Q: An exposed leucine sits among acidic side chains at this site on the small subunit of bacterial nitrite reductase (NADH).

The target sequence is: MTEWQRVCELDALVPDRGAAALIGGHQVALFRLSDSGEVHAVDHLDPFSHANVMARGLVGSRKGTPTVASPMHKQSFDLLTGQCLDDPEVSLQVWPTRVSDGWVEVQVEARSGAA

The starting nanobody is: QVQLVESGGGLVQPGGSLRLSCAASGFDSSDFIIDRAGWFRQAPGQGLEAVAAIRGEVGDGYYADSVKGRFTISRDNSKNTLYLQMNSLRAEDTAVYYCAARMRDKEELFYSKVYWGQGTLVTVSS

Here is the predicted structure of the unmutated complex.
């Protein structure tokens, strides 16, 4: 079972602005949602542009479901599942998150050879 | 003290079936609603994969391409329980399966939180 990794204090995340972090060898985009207080972790790599840009994405909503739109190509992704809402065959990697004792923690698998 | 507890995992032969359950507890259902829920899985050495998700109580669901036609997500709102019916199981379905639920306060429209279960192991092996 993959361990929870402590990343940052919740208060270090600016609501509705993504933050990029290196966690277990993964470049991860973190989003703290202003409306709900939810924290979500998705791949920083945009699968359409192949650039690490998702932390600069625009937070939005579709029928109450939180989304992030790529800053490069504007495809929207479901922050819970990672599914691209514009192309059902494409998704972002997602990781479980929690807030524990005021800290954001993420459950990521360590990559082989990761620094 | 909200808890999501998965059950129904185990060892099964290829071609077999399992039904996973995820029971949500530790909250006052008069004050909270689960408005999105889903199943995720993680095989050894792989990233977490969203398997299936269901929005609210309406029947619009997401399924990963790898499980379409074999897996069915459903929920029983009277028991606050999410199910995953897994049919025609294959060795590549072997993973720890986690449920997740987005829980929203009925009175604070914009307050919500996503909870994760601890996982249940499914092994598909002959």
């Amino acid at each position: 079972m993959t361990e929870w990794q402590r990343v940052c204090e919740l208060d270090a995340l600016v609501p509705d602005r993504g933050a990029a972090a290196l966690i277990g060898g993964h470049q991860v985009a973190l989003f703290r949602l202003s409306d709900s207080g939810e924290v979500h972790a998705v791949d920083h790599l945009d699968p359409f542009s192949h650039a690490n840009v998702m932390a600069r994405g625009l937070v939005g909503s579709r029928k109450g479901t939180p989304t992030v739109a790529s800053p490069m190509h504007k495809q929207s992704f479901d922050l819970l599942t990672g599914q691209c809402l514009d192309d059902p065959e494409v998704s972002l990697q997602v990781w479980p998150t929690r807030v524990s004792d005021g800290w954001v923690e993420v459950q990521v698998e360590a990559r082989s050879g990761a620094a | 003290q909200v808890q999501l507890v998965e059950s129904g995992g185990g060892l099964v032969q290829p071609g077999g079936s399992l039904r996973l359950s995820c029971a949500a507890s530790g909250f006052d259902s008069s004050d909270f609603i689960i408005d999105r829920a889903g199943w995720f899985r993680q095989a050894p050495g792989q990233g977490l994969e969203a398997v299936a998700a269901i929005r609210g109580e309406v029947g619009d669901g997401y399924y990963a391409d790898s499980v379409k036609g074999r897996f069915t997500i459903s929920r029983d709102n009277s028991k606050n329980t999410l199910y995953l019916q897994m049919n025609s199981l294959r060795a590549e379905d072997t993973a720890v399966y986690y449920c997740a639920a987005r829980m929203r306060d009925k009175e604070e429209l914009f307050y919500s939180k996503v909870y994760w279960g601890q996982g249940t192991l499914v092994t598909v092996s002959s």

How do they meet?

A: All effects on binding described here are estimated from computed structures, and none has been tested experimentally. That leucine, target Leu80, touches binder Arg36, Phe40 and Val114. Nearby, target Asp78 forms a salt bridge with binder Arg36, and target Glu38 forms one with binder Arg102. Numbering is sequential along each chain and follows no antibody scheme.

Q: What does Ser112Asp do in the binder's CDR3?

A: It is expected to hurt badly. Serine makes a backbone-to-backbone hydrogen bond with target Ser36 and also hydrogen-bonds to target Glu38. The aspartate variant has no reliable placement, plausibly because it brings extra bulk and a negative charge beside that glutamate.

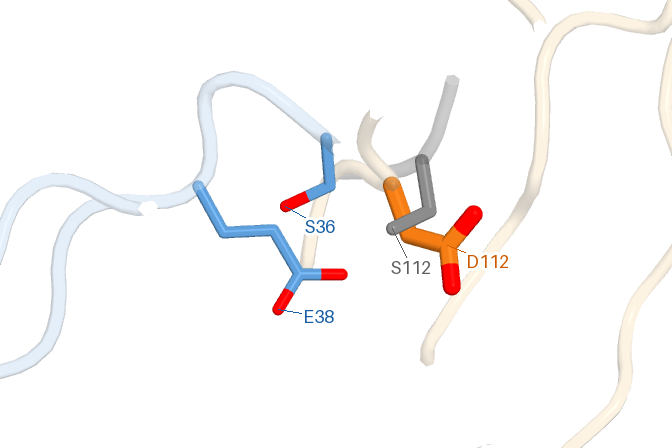
Ser112Asp is overlaid on the earlier pose, with the old side chain gray, the new one orange, and target Ser36 and Glu38 blue. These views use one predicted model apiece and draw its polar contacts as dashes; the discussion ignores those that don't recur across predictions.

Q: And the opposite charge, Ser112Arg?

A: The modelled interface deteriorates, though less severely. Arginine could in principle pair with target Glu38, but no dependable pose emerges. It may be too long for the space where serine bonds.

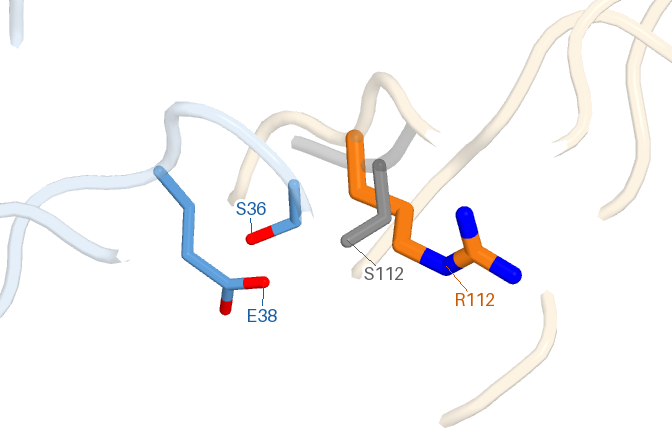
Ser112Arg is shown beside target Ser36 and Glu38.

Q: What about Ala53Lys/Lys113Pro, in CDR2 and CDR3?

A: Together they are expected to hurt greatly. Binder Ala53 only grazes target Thr81, as binder Lys113 does target Glu38, yet the variant's placement is uncertain. Lysine might crowd the interface, or proline might distort the backbone next to binder Ser112.

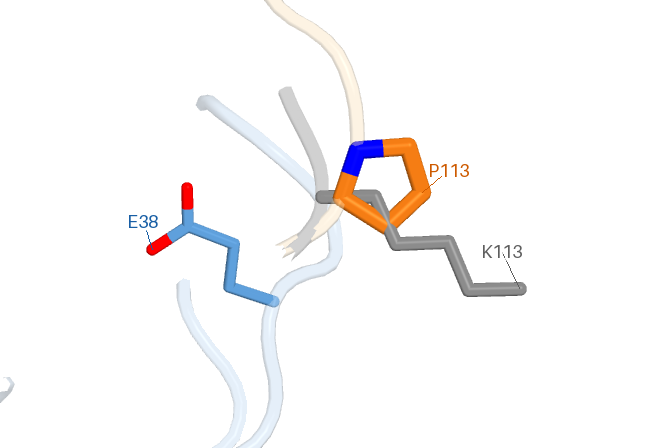
Lys113Pro is overlaid on the earlier pose near target Glu38.

Q: How does Ser112Ile fare?

A: The modelled interface deteriorates sharply, leaving no trustworthy pose. Isoleucine is branched and lacks the hydroxyl that serine offers target Glu38, so this position seems to need something small and polar.

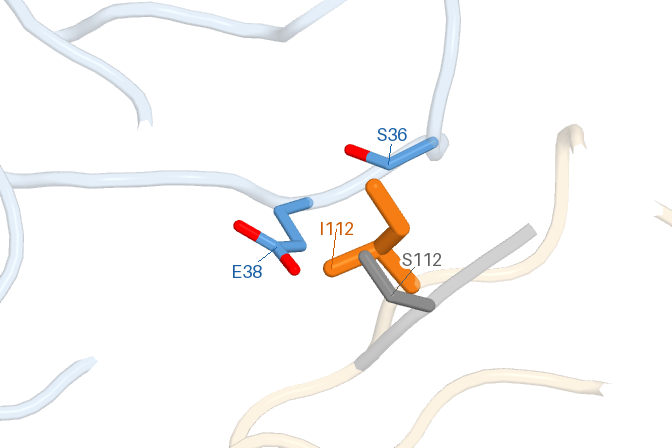
Ser112Ile is superimposed on the earlier pose beside target Ser36 and Glu38.

Q: What happens with Arg36Tyr in CDR1?

A: The modelled interface holds about steady, and the start remains the running best. Tyrosine replaces the salt bridge to target Asp78 with a hydrogen bond, and lies against target Thr65, Asp78, Leu80 and Thr81. A positive charge appears dispensable here.

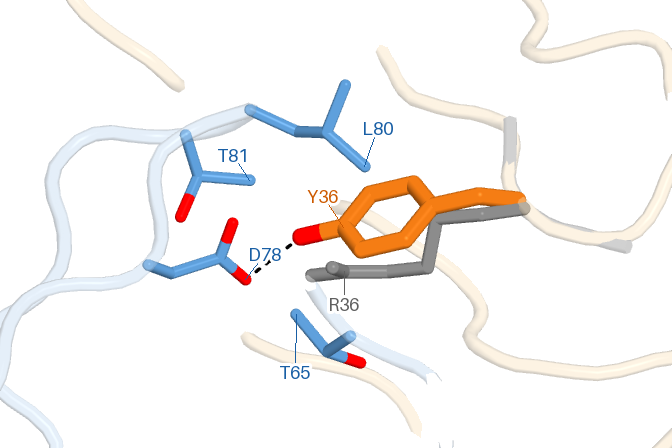
Arg36Tyr is shown among target Thr65, Asp78, Leu80 and Thr81.

Q: And Val114Ala in CDR3?

A: This change is expected to hurt a great deal. Valine rests against target Leu80, whereas the alanine variant cannot be placed reliably. Losing two methyl groups probably removes useful hydrophobic cover.

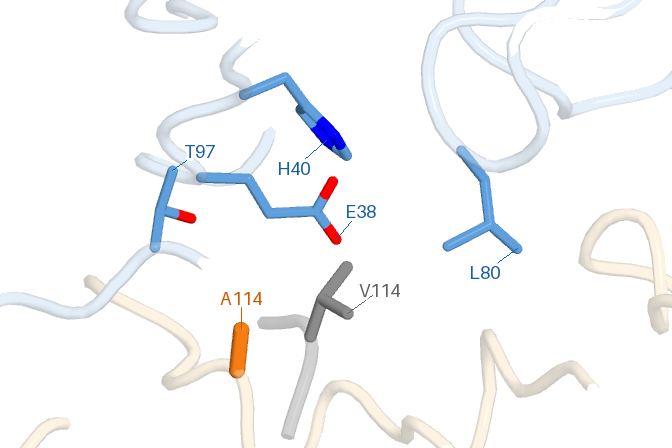
Val114Ala appears with target Glu38, His40, Leu80 and Thr97.

Q: What does Arg36Leu do?

A: The modelled interface deteriorates severely, and the pose becomes uncertain. Leucine might suit target Leu80, but it cannot form the polar bonds that arginine and tyrosine make with target Asp78. A purely hydrophobic side chain seems a poor match here.

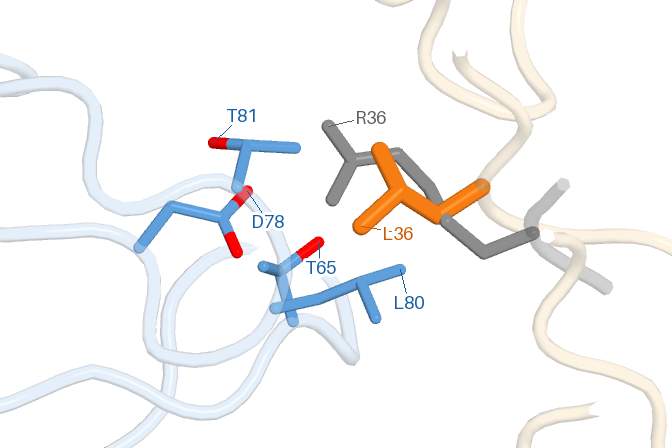
Arg36Leu appears with target Thr65, Asp78, Leu80 and Thr81.

Q: How about Tyr62Asn in CDR2?

A: It is expected to hurt substantially. The tyrosine lies against target Gln83, and with asparagine no convincing arrangement is found. A short amide probably cannot replace the ring's broad packing surface.

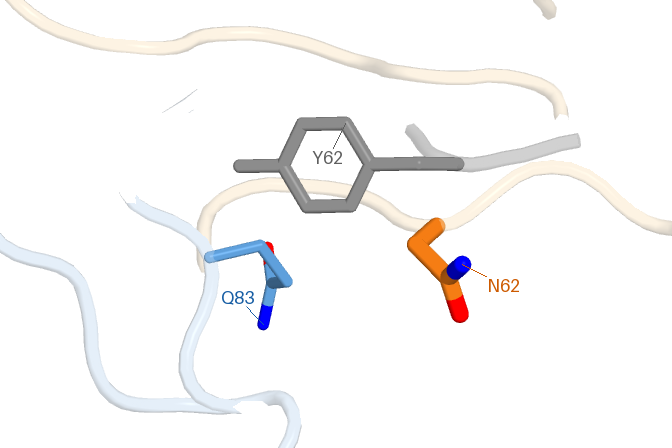
Tyr62Asn is shown next to target Gln83.

Q: What comes of Tyr62Phe/Tyr111Phe, in CDR2 and CDR3?

A: The modelled interface improves, and this becomes the running best. Binder Phe62 keeps the contact with target Gln83 and adds target Thr81, while binder residue 111 only brushes target Asp35 and Ser36 before and after. Shedding a hydroxyl may let the ring at 62 settle better, but neither change can be credited alone.

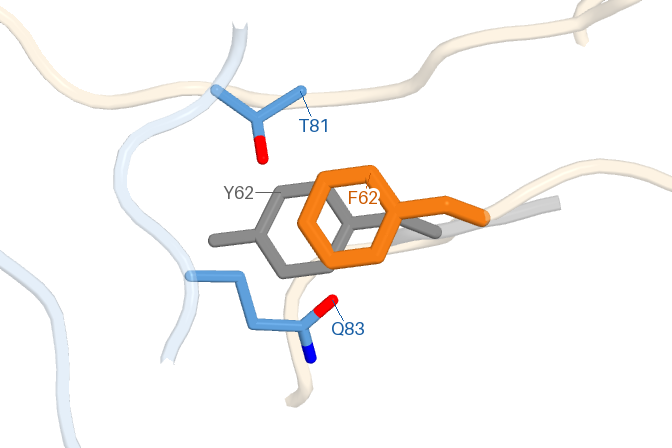
Tyr62Phe is shown with target Thr81 and Gln83.

Q: With both phenylalanines carried forward, what does Ala53His/Arg102Tyr do?

A: The pair is expected to hurt badly. In the running best, Arg102 of CDR3 packs against target Glu38, forms a salt bridge with it and hydrogen-bonds to the backbone of target Gly64. The variant has no settled pose, which could reflect the lost charge pair, added bulk at binder position 53, or both.

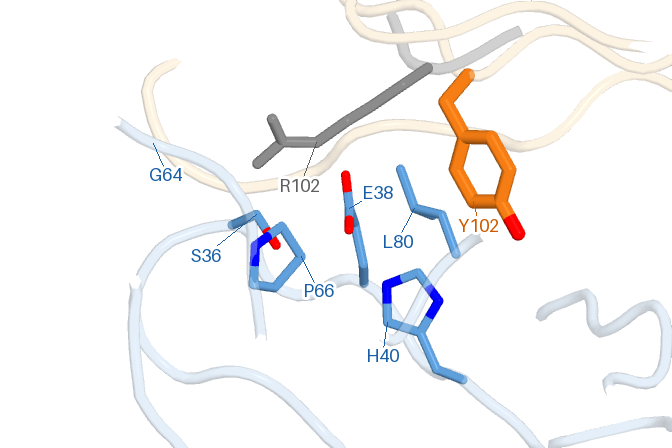
Arg102Tyr appears among target Ser36, Glu38, His40, Gly64, Pro66 and Leu80.

Q: And Phe62Ile/Phe110Arg?

A: The modelled interface deteriorates steeply, with no reliable placement. Isoleucine removes the flat ring that meets target Thr81 and Gln83. Binder Phe110, in CDR3, bonds to target Ser36 through its backbone, so its contacts say little about arginine's part.

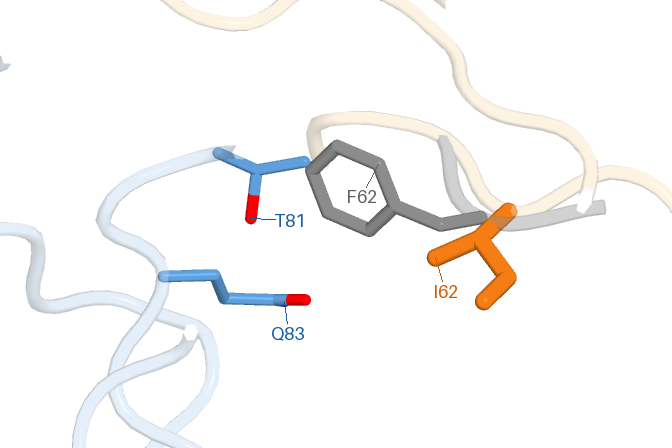
Phe62Ile is overlaid on the earlier pose beside target Thr81 and Gln83.

Q: What does the round with Arg36Leu/Ser112Ile give?

A: It is expected to hurt greatly, as each change does alone, and the pose is unresolved. These hydrophobic side chains cannot reproduce arginine's bonds to target Thr65 and Asp78 in the running best, or serine's to target Glu38.

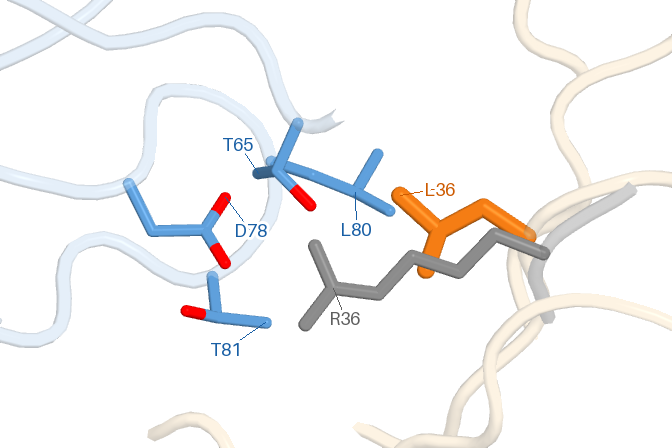
Arg36Leu is superimposed on the earlier pose near target Thr65, Asp78, Leu80 and Thr81.

Q: How does Phe62Tyr/Ser112His compare?

A: Here the modelled interface deteriorates sharply. Binder Tyr62 keeps target Gln83 but loses Thr81, and histidine merely skims target Ser36 and Glu38, giving up both of serine's hydrogen bonds. A new contact between binder Arg102 and target Pro66 apparently does not compensate.

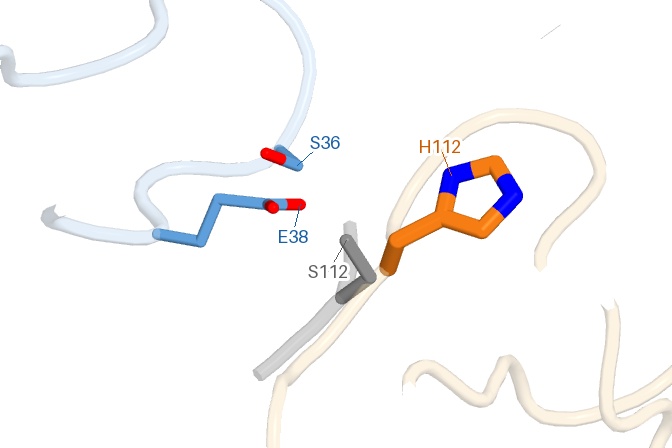
Ser112His is shown beside target Ser36 and Glu38.

Q: What about Phe62Tyr/Phe110Tyr?

A: Though it adds just two hydroxyls, it is expected to hurt severely. The running best's ring contact with target Thr81 and Gln83 and backbone bond to target Ser36 give way to an uncertain pose. Those contacts do not explain so large an effect.

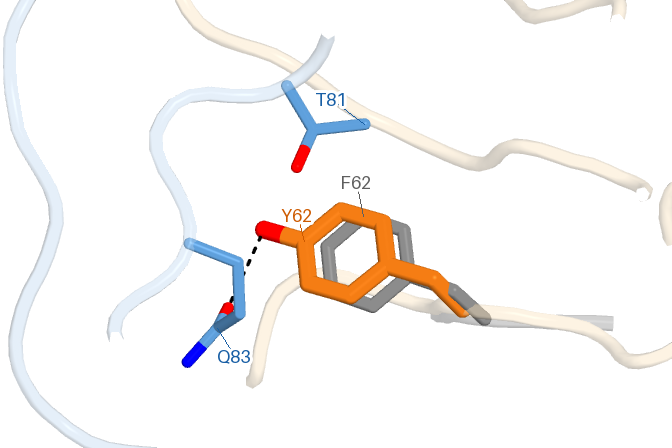
Phe62Tyr appears with target Thr81 and Gln83.

Q: And Phe62Pro/Ser112Arg?

A: The modelled interface deteriorates greatly, and no credible pose remains. Proline removes the ring facing target Thr81 and Gln83 and may strain the backbone, while arginine, already unfavorable alone, replaces the serine bonded to target Ser36 and Glu38.

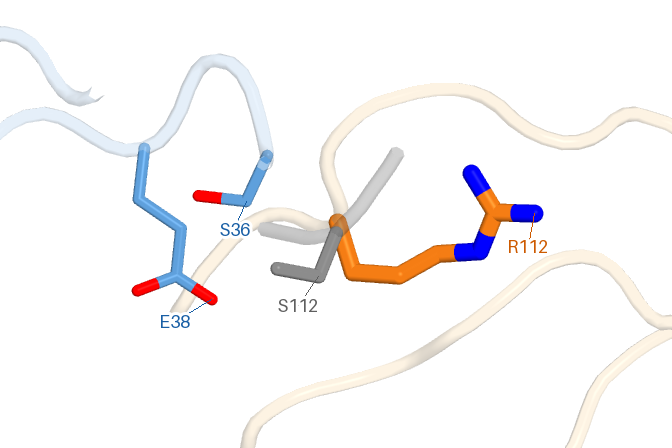
Ser112Arg is overlaid on the earlier pose near target Ser36 and Glu38.

Q: What follows from Arg36Leu/Phe62Tyr?

A: This combination is expected to hurt badly, with the binder's placement left in doubt. It removes arginine's polar links to target Thr65 and Asp78 and alters the ring beside target Thr81. Leucine's earlier result suggests it could be enough to cause this.

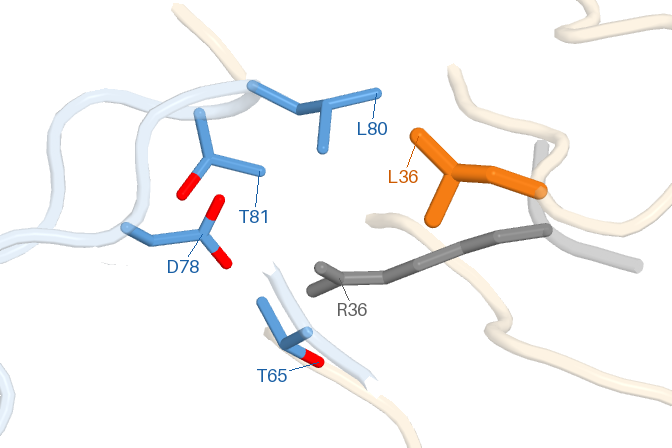
Arg36Leu is shown among target Thr65, Asp78, Leu80 and Thr81.

Q: How does Arg36Glu fare?

A: The modelled interface improves greatly, making this the running best. Glutamate still touches target Leu80, but it gives up arginine's bonds to target Thr65 and Asp78 and puts a like charge near that aspartate. Binder Arg55, in CDR2, now forms the salt bridge with Asp78 and lies against Thr65. Binder Arg102 gains target Pro66, while binder Phe62 loses target Thr81. Swapping a positive charge for a negative one may draw Arg55 into place, outweighing the repulsion.

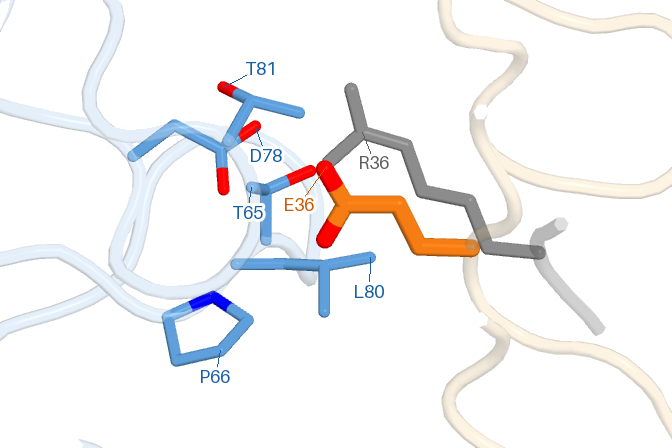
Arg36Glu appears with target Thr65, Pro66, Asp78, Leu80 and Thr81.

Q: Which design is best overall?

A: The one carrying Arg36Glu/Tyr62Phe/Tyr111Phe, which has a confidently modelled interface and is predicted to bind far better than the start.

Its sequence is: QVQLVESGGGLVQPGGSLRLSCAASGFDSSDFIIDEAGWFRQAPGQGLEAVAAIRGEVGDGFYADSVKGRFTISRDNSKNTLYLQMNSLRAEDTAVYYCAARMRDKEELFFSKVYWGQGTLVTVSS

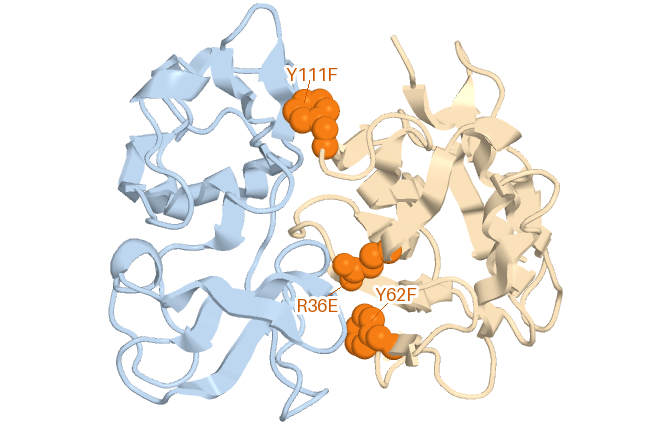
The whole final complex shows the target in pale blue and the binder in pale orange, with side chains that differ from the start as orange spheres.

Q: What does this target want from a binder?

A: The predictions favor arginines at binder positions 55 and 102, paired with target Asp78 and Glu38 respectively. They favor a small serine at binder 112, bonded to target Ser36 and Glu38, valine's bulk at 114, and an aromatic ring at 62 against target Gln83, best as phenylalanine alongside binder Phe111. At binder 36 they prefer glutamate to arginine or tyrosine, so a charge is best judged together with its neighbors.

The binder's framework also contributes, with Phe40 against target Leu80, Thr81 and Val94 and Trp116 against target Pro96, though no round varies them. The predictions argue against larger side chains at binder 112, leucine at 36, alanine at 114 and losing the ring at 62. Bulk at 53, proline at 113 and replacements at 102 or 110 also look unfavorable, but that evidence comes only from paired changes.